Researcher: The target is small ribosomal subunit protein bS6 from Verrucomicrobiota: MNKKYQTTFILDTRGYNEPVETLVEKLKGVIESAGCQIEACENLGQKTFARATDRNFPAGIYVKFDYEGPANSASIIREKLRLDRTVDRFIVIAK

The starting nanobody, numbered sequentially rather than by an antibody scheme, is: DVQLVESGGGLVQPGGSLRLSCAASESIVRRYDWAWYRQGPGEQRELVAVILLGDNLIYADSVKGRFTISRDNAKNMVYLLMSNLRPEDTAVYYCNRLYAEPWGQGTQVTVSS

Predicted starting complex, target first:
């Protein structure tokens, strides 16, 4: 039985030479490859961290997806992105 | 290992408020992302609120506008202020560093319908 998820990606685009939309399309592909159906995608833009923990990374680009998928989709997505340096972190919330 | 003690739960009427507290055994609150989770009867534990190291906040849609996560680095405490509580919020609430183990005992919140 599929569940609905909200996932927020925080992207590190320092040294990334392509448009951010290319990263967004990659993330869509990763989510879909985990068996998910995307319902919404929102680029929330660049947000400064209120208290930066890395002085060379004071802000990230936030992208929020709403999607429906199987219970194991979060672990599949984490594995596919494990070595991806453009994804600083992401937060998965089941609805 | 870090030990976590949740407190502040109780029985409350719908529309009521509670403030949950999380004490860590070590001075680590300022160094990690923190989250509150909840687990209802027969359900999987679910993430409801996150406070990131940069103090940016992320909430589950089901609690957005009603719950507020915060931390006090000087007291080494994480908090969850819950308002306008609903019967669906009934669960054991747990705090932890985001995606970390082990878990504390949690604190029971019961919203009587």
């Amino acid at each position: 039985m599929n569940k609905k998820y909200q996932t927020t990606f925080i992207l590190d685009t320092r040294g990334y030479n392509e448009p951010v939309e290319t990263l967004v399309e990659k993330l869509k592909g990763v989510i879909e490859s985990a068996g998910c159906q995307i319902e919404a995608c929102e680029n929330l833009g660049q947000k400064t961290f209120a208290r930066a923990t890395d002085r060379n990374f004071p802000a990230g680009i936030y992208v929020k997806f709403d999607y429906e998928g199987p219970a194991n989709s979060a672990s599949i997505i984490r594995e596919k992105l494990r070595l991806d340096r453009t994804v600083d972190r992401f937060i998965v919330i089941a609805k | 290992d870090v030990q976590l003690v949740e407190s502040g739960g109780g029985l409350v009427q719908p529309g009521g408020s509670l403030r949950l507290s999380c004490a860590a055994s070590e001075s680590i609150v300022r160094r990690y992302d923190w989250a509150w989770y909840r687990q209802g009867p027969g359900e999987q534990r679910e993430l409801v609120a996150v406070i990131l190291l940069g103090d940016n906040l992320i909430y589950a849609d089901s609690v957005k506008g009603r719950f507020t996560i915060s931390r006090d680095n000087a007291k080494n405490m994480v908090y969850l202020l819950m308002s306008n509580l609903r019967p669906e919020d009934t669960a054991v609430y747990y705090c932890n560093r985001l995606y970390a183990e082990p878990w504390g005992q949690g604190t029971q919140v019961t919203v009587s319908s």

Modeller: Every structure and binding effect here is computed, not measured.

Researcher: Should mutating the nanobody's tyrosine 99 to histidine, in CDR3, go into the affinity-maturation round?

Modeller: No; it's predicted to undermine binding. Neither version docks reliably, so contacts can't explain why. The starting design remains the reference, the best so far, on which each trial builds.

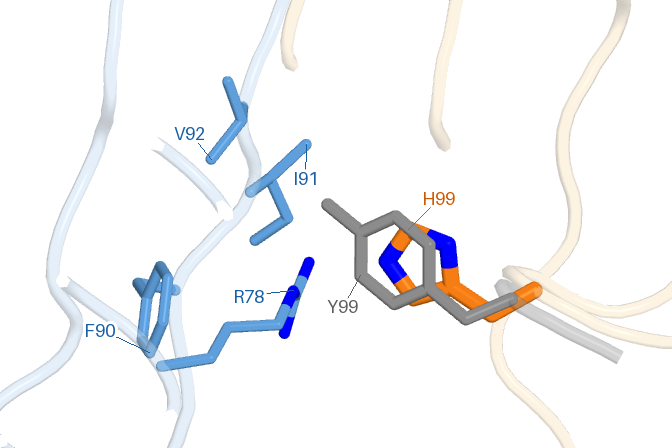
Tyrosine 99 to histidine, with the old side chain gray, the new one orange, and target Arg78, Phe90, Ile91 and Val92 blue. Only one of the repeated predictions is pictured each time, with dashes for its possible hydrogen bonds; the text goes by what most predictions agree on, which may be fewer bonds.

Researcher: What's the verdict on arginine 30 to serine in CDR1 with leucine 98 to tyrosine in CDR3?

Modeller: Unfavourable, with weaker predicted binding. There's still no trustworthy pose to interpret, and the two effects can't be separated.

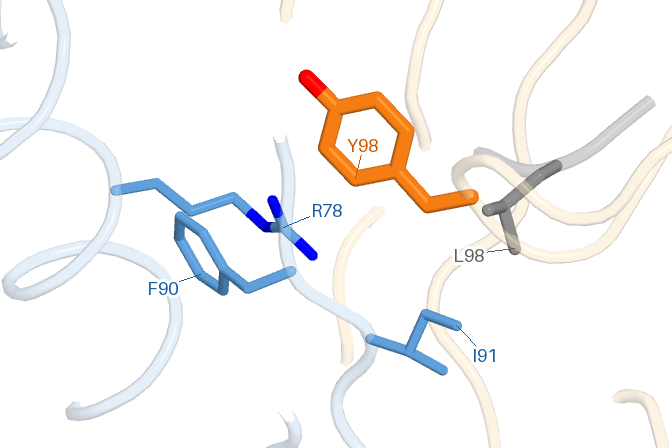
Leucine 98 to tyrosine, with target Arg78, Phe90 and Ile91.

Researcher: Which direction does affinity move with leucine 52 to aspartate plus asparagine 56 to leucine, both in CDR2?

Modeller: Upward, by prediction, and this becomes the reference. A well-defined pose now emerges. Binder Asp52 forms a salt bridge with target Arg89, and both hydrogen-bonds to and rests against target Tyr62. Binder Leu56 lies across Thr8, Leu44 and Tyr62 on the target's strands. Charge pairing and nonpolar burial plausibly both help, though neither mutation can take the credit alone.

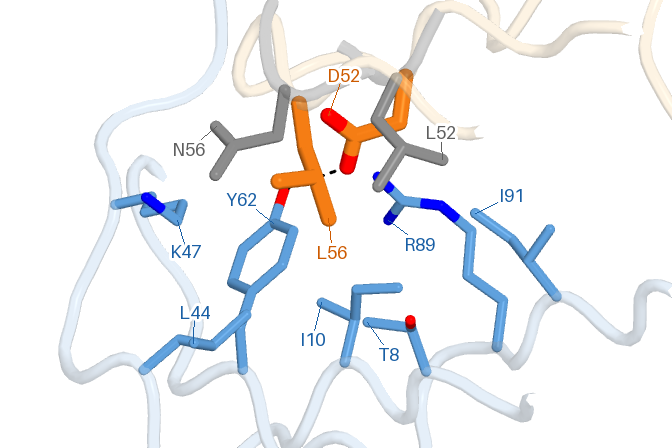
Leucine 52 to aspartate and asparagine 56 to leucine, the old binder overlaid on the new pose, with target Thr8, Leu44, Tyr62 and Arg89.

Researcher: Should leucine 53 to tryptophan, in CDR2, go forward?

Modeller: No; modelled binding suffers badly. Binder Leu53 nestles against target Phe49 and Arg89, with a backbone-to-backbone hydrogen bond to target Ala50. With tryptophan the pose becomes uncertain, perhaps because its double ring is too bulky here.

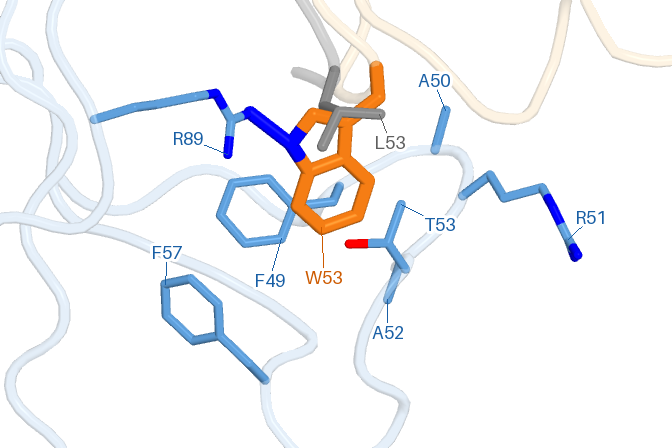
Leucine 53 to tryptophan, with target Phe49, Ala50 and Arg89.

Researcher: What's the verdict on tyrosine 59 to glycine in CDR2 with tyrosine 99 to leucine?

Modeller: Very unfavourable, with much weaker predicted binding. Binder Tyr59 only grazes target Ile93, while binder Tyr99 leans on target Arg78 and Ile91 and hydrogen-bonds to the target's Val92 backbone. The variant can't be placed reliably. Leucine's side chain cannot make that bond, and glycine may loosen the nanobody's backbone; either could contribute.

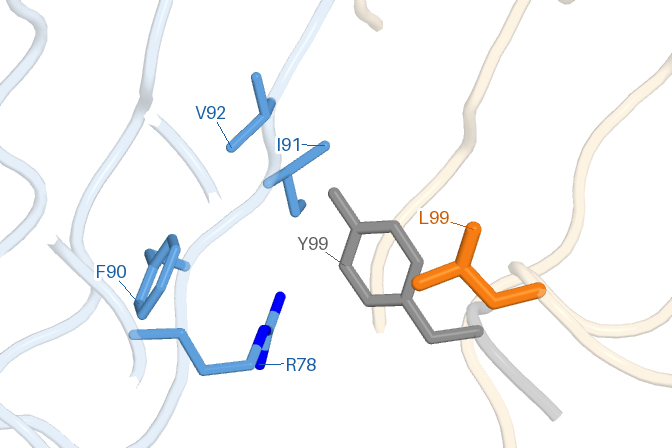
Tyrosine 99 to leucine, with target Arg78, Ile91 and Val92.

Researcher: Which way does affinity move with tyrosine 59 to proline alone?

Modeller: Downward, in the prediction, and the docking becomes doubtful. Losing a glancing contact with target Ile93 hardly explains that. The tyrosine may instead support the nanobody's own structure.

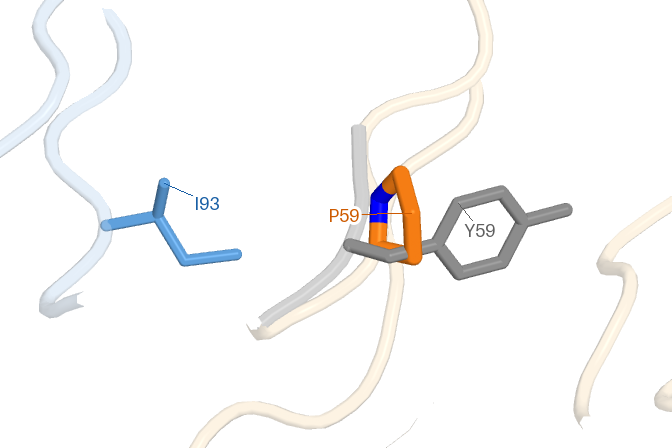
Tyrosine 59 to proline, with target Ile93.

Researcher: Should leucine 98 to arginine go into the maturation round?

Modeller: No; it's expected to undermine binding severely. The leucine sits against target Ile91, whereas the arginine variant finds no convincing pose. A positive charge probably suits that nonpolar surface poorly.

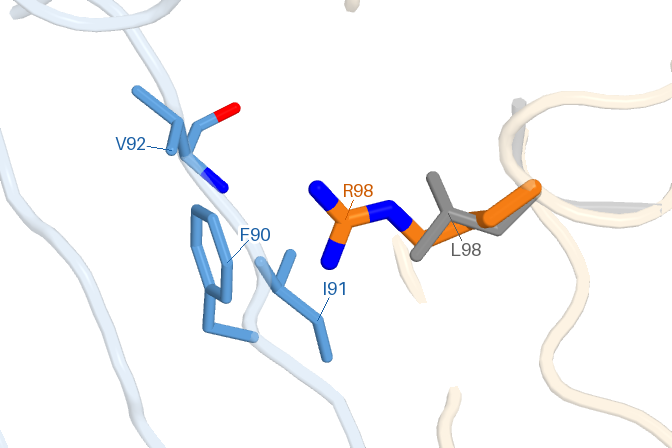
Leucine 98 to arginine, the variant overlaid on the earlier pose, with target Phe90, Ile91 and Val92.

Researcher: What's the verdict on arginine 31 to methionine, in CDR1?

Modeller: Favourable: predicted binding improves, and Met31 joins the reference. Both residues merely brush Arg51 in a target loop, so contacts say little. Removing a positive charge near another may ease repulsion.

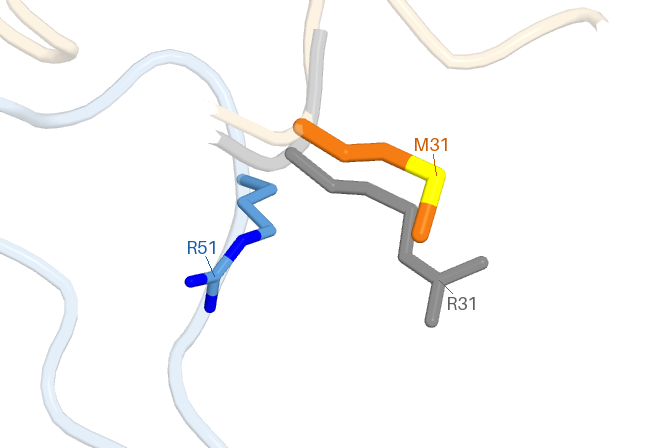
Arginine 31 to methionine, with target Arg51.

Researcher: Where does affinity go with valine 50 to alanine, in CDR2?

Modeller: Sharply downward, as computed. The valine presses against target Ile91, and with alanine no dependable pose remains. A lone methyl group is probably too small to fill that hydrophobic contact.

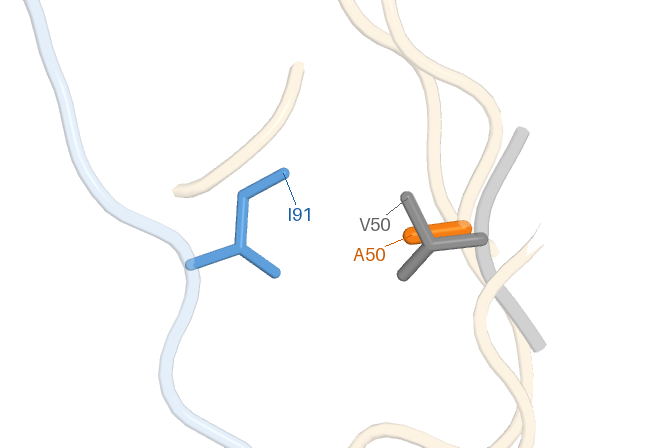
Valine 50 to alanine, with target Ile91.

Researcher: Should aspartate 33 to tyrosine, in CDR1, go forward together with tyrosine 99 to histidine?

Modeller: No; predicted binding is far weaker. In the reference, binder Asp33 lies against target Arg89 in a salt bridge, and binder Tyr99 hydrogen-bonds to the target's Val92 backbone. The variant's placement is unresolved. Losing the charge pair is a plausible cause, but this trial doesn't isolate it.

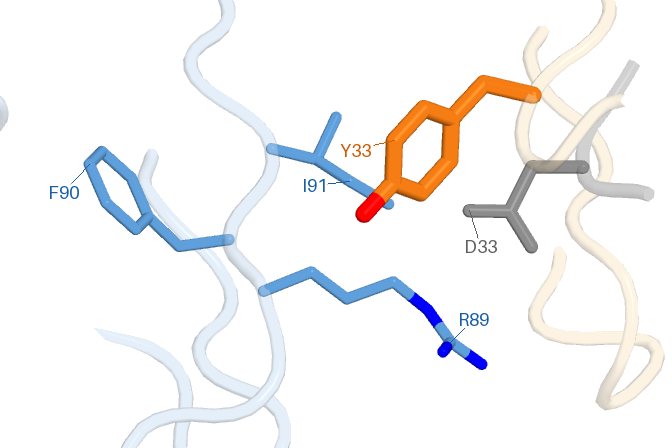
Aspartate 33 to tyrosine, with target Arg89, Phe90 and Ile91.

Researcher: What's the verdict on glycine 54 to arginine, in CDR2?

Modeller: Unfavourable, with weaker modelled binding. The glycine's backbone hydrogen-bonds to target Tyr62. With arginine the pose shifts: it meets target Phe49, Arg51 and Ala52, makes backbone hydrogen bonds with target Ala50 and Arg51, and forms a salt bridge with target Asp88, but also approaches the target's positive Arg89.

Binder Asp55, Leu56 and Ile58 gain contacts, yet binder Asp52 loses target Tyr62, and binder Leu53 loses target Phe49. Those losses and the repulsion apparently outweigh the gains.

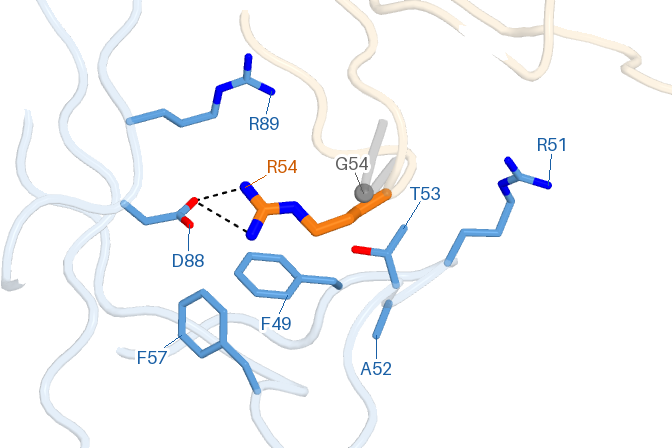
Glycine 54 to arginine, the old binder overlaid on the new pose, with target Phe49, Arg51, Asp88 and Arg89.

Researcher: Which direction does affinity move with leucine 98 to tyrosine by itself?

Modeller: Upward, by prediction, giving a new reference. Tyrosine keeps leucine's contact with target Ile91 and adds hydrogen bonds to target Arg78 and the Val92 backbone, while binder Tyr99 gives up its own bond to that backbone. A ring with a polar tip seems to suit this spot. The same mutation fared worse earlier, but alongside serine 30 and in a design without a settled pose.

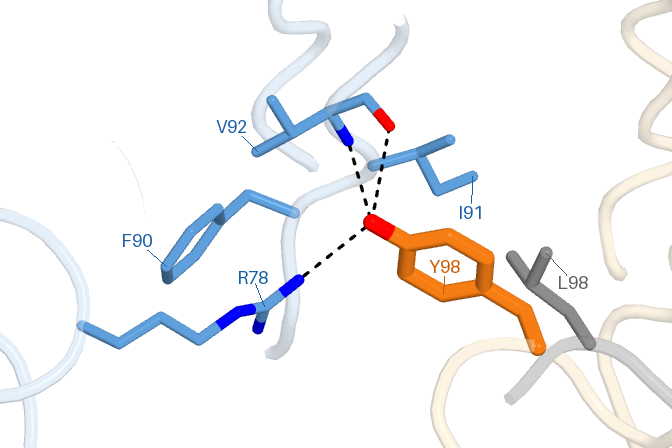
Leucine 98 to tyrosine, with target Arg78, Ile91 and Val92.

Researcher: Should tyrosine 99 to aspartate go into the maturation round?

Modeller: Yes; it's predicted to boost binding, and the reference takes it on. The tyrosine now just rests against Arg78, on a target helix, and aspartate turns that contact into a salt bridge. With binder Tyr98 holding the target's backbone, position 99 may be free to pair charges instead.

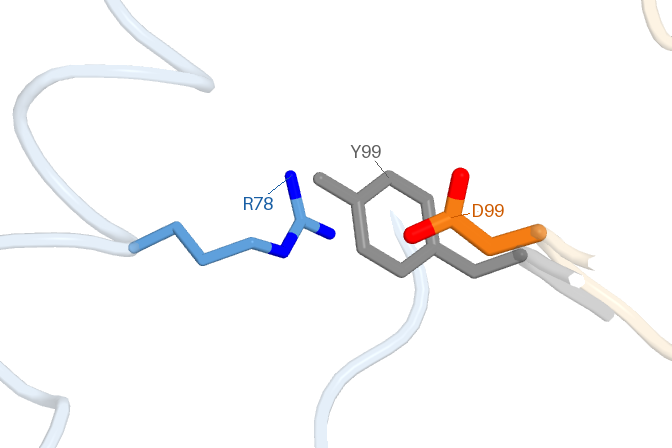
Tyrosine 99 to aspartate, with target Arg78.

Researcher: What's the verdict on aspartate 33 to proline?

Modeller: Strongly unfavourable: computed binding falls steeply. Proline can't replace the salt bridge to target Arg89, and the complex is no longer well defined. Both replacements tried here remove the acid, suggesting that it matters, although proline may also distort the backbone.

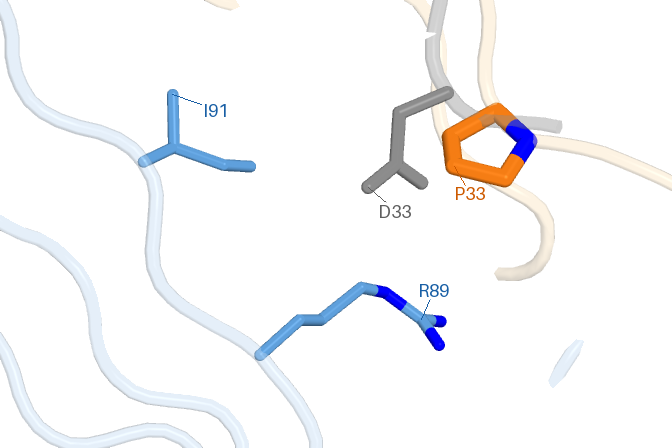
Aspartate 33 to proline, with target Arg89 and Ile91.

Researcher: Which way does affinity move with tyrosine 98 to phenylalanine?

Modeller: Far downward, in the prediction. The ring still covers target Ile91, but the hydrogen bond to the target's Val92 backbone disappears, and binder Arg30 ends up near the like-charged target Arg51. Since only the hydroxyl is removed, its bond looks important.

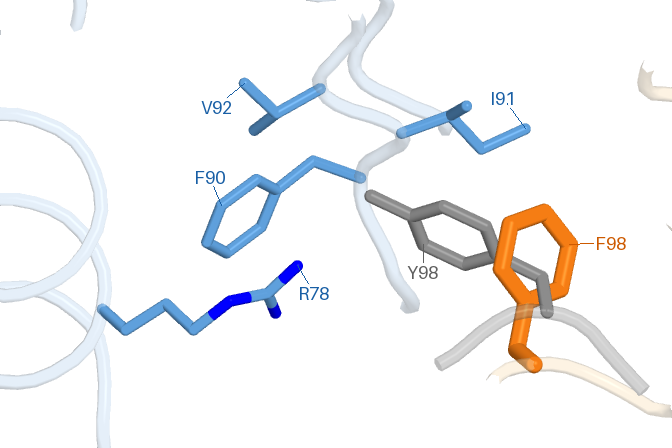
Tyrosine 98 to phenylalanine, with target Arg78, Ile91 and Val92.

Researcher: Should isoleucine 58 to methionine, in CDR2, go forward?

Modeller: Optional; predicted binding is about the same, so the reference keeps isoleucine. Both touch target Ile91 and Ile93. Methionine also reaches target Gln6 and Thr8, and the backbone of binder Tyr59 gains a hydrogen bond to that glutamine. However, binder Leu56 loses target Leu44, and binder Arg30 nears target Arg51, so the changes may cancel.

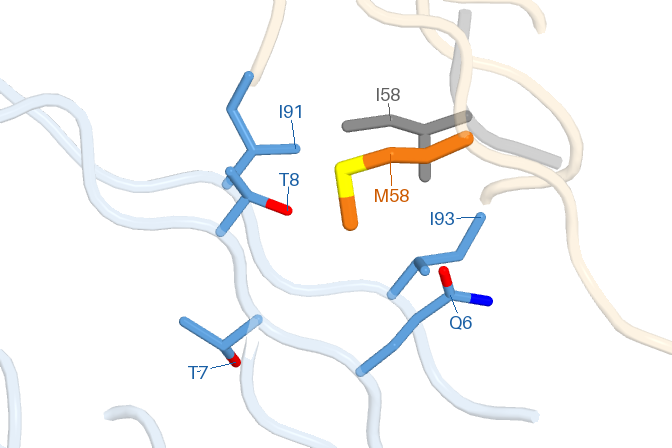
Isoleucine 58 to methionine, with target Gln6, Thr8, Ile91 and Ile93.

Researcher: What's the verdict on leucine 53 to asparagine with tyrosine 98 to arginine?

Modeller: Very unfavourable, with much weaker modelled binding and no credible pose. In the reference, the leucine contacts target Phe49, Ala50 and Arg89, and the tyrosine engages target Ile91 and Val92. Both replacements are more polar and could spoil that packing, but their shares are unknown.

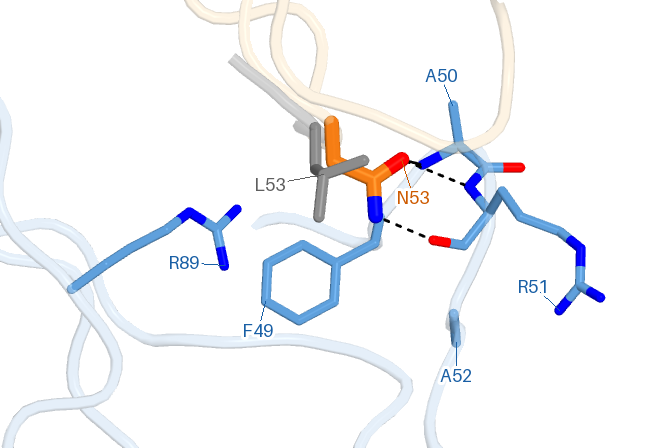
Leucine 53 to asparagine, with target Phe49, Ala50 and Arg89.

Researcher: Where does affinity go with leucine 56 to histidine?

Modeller: Steeply downward, as predicted. Leucine spans target Thr8, Leu44 and Tyr62, while histidine keeps only Tyr62. Binder Asp52 also loses its salt bridge to target Arg89. The polar ring probably fits this patch poorly and unsettles neighbouring contacts.

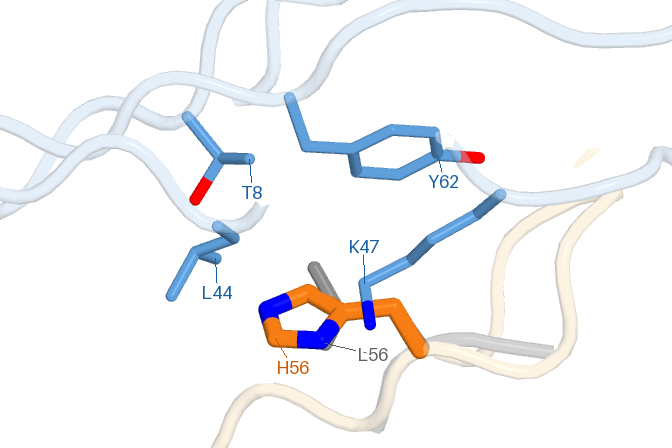
Leucine 56 to histidine, with target Thr8, Leu44 and Tyr62.

Researcher: Which design comes out best overall?

Modeller: The one carrying arginine 31 to methionine, leucine 52 to aspartate, asparagine 56 to leucine, leucine 98 to tyrosine and tyrosine 99 to aspartate. It's predicted to bind far better than the start, with a confidently modelled interface.

Its sequence is: DVQLVESGGGLVQPGGSLRLSCAASESIVRMYDWAWYRQGPGEQRELVAVIDLGDLLIYADSVKGRFTISRDNAKNMVYLLMSNLRPEDTAVYYCNRYDAEPWGQGTQVTVSS

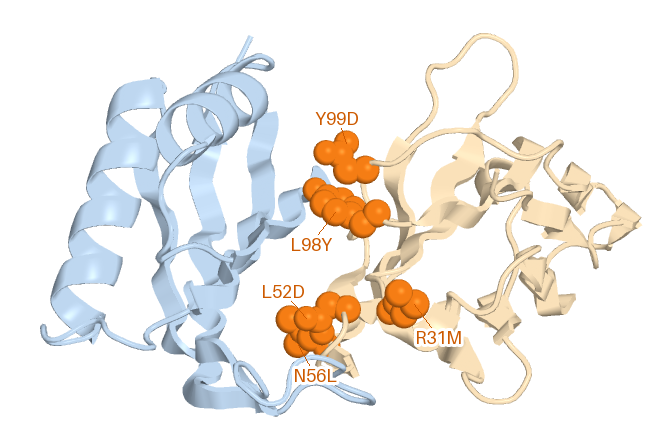
The whole final complex, with the target pale blue, the binder pale orange and side chains that differ from the start as orange spheres.

Researcher: So what does this target want from a binder?

Modeller: The predictions favour acids facing its arginines: binder Asp33 and Asp52 at target Arg89, and binder Asp99 at target Arg78. They also favour well-fitting nonpolar side chains: binder Val50 on target Ile91, Leu53 on target Phe49, Leu56 across target Thr8, Leu44 and Tyr62, and isoleucine or methionine at 58 over target Ile91 and Ile93. At binder position 98 they prefer tyrosine, which combines packing with a hydrogen bond to the target's Val92 backbone. The nanobody's framework Leu47 and Asp61 touch target Ile93 and Lys95 respectively, but no trial tests them.

On the binder, the predictions argue against arginine at 31, 54 or 98, proline at 33 or 59, shrinking Val50, swapping Leu53 for a bulky ring, putting histidine at 56, or removing the hydroxyl of Tyr98.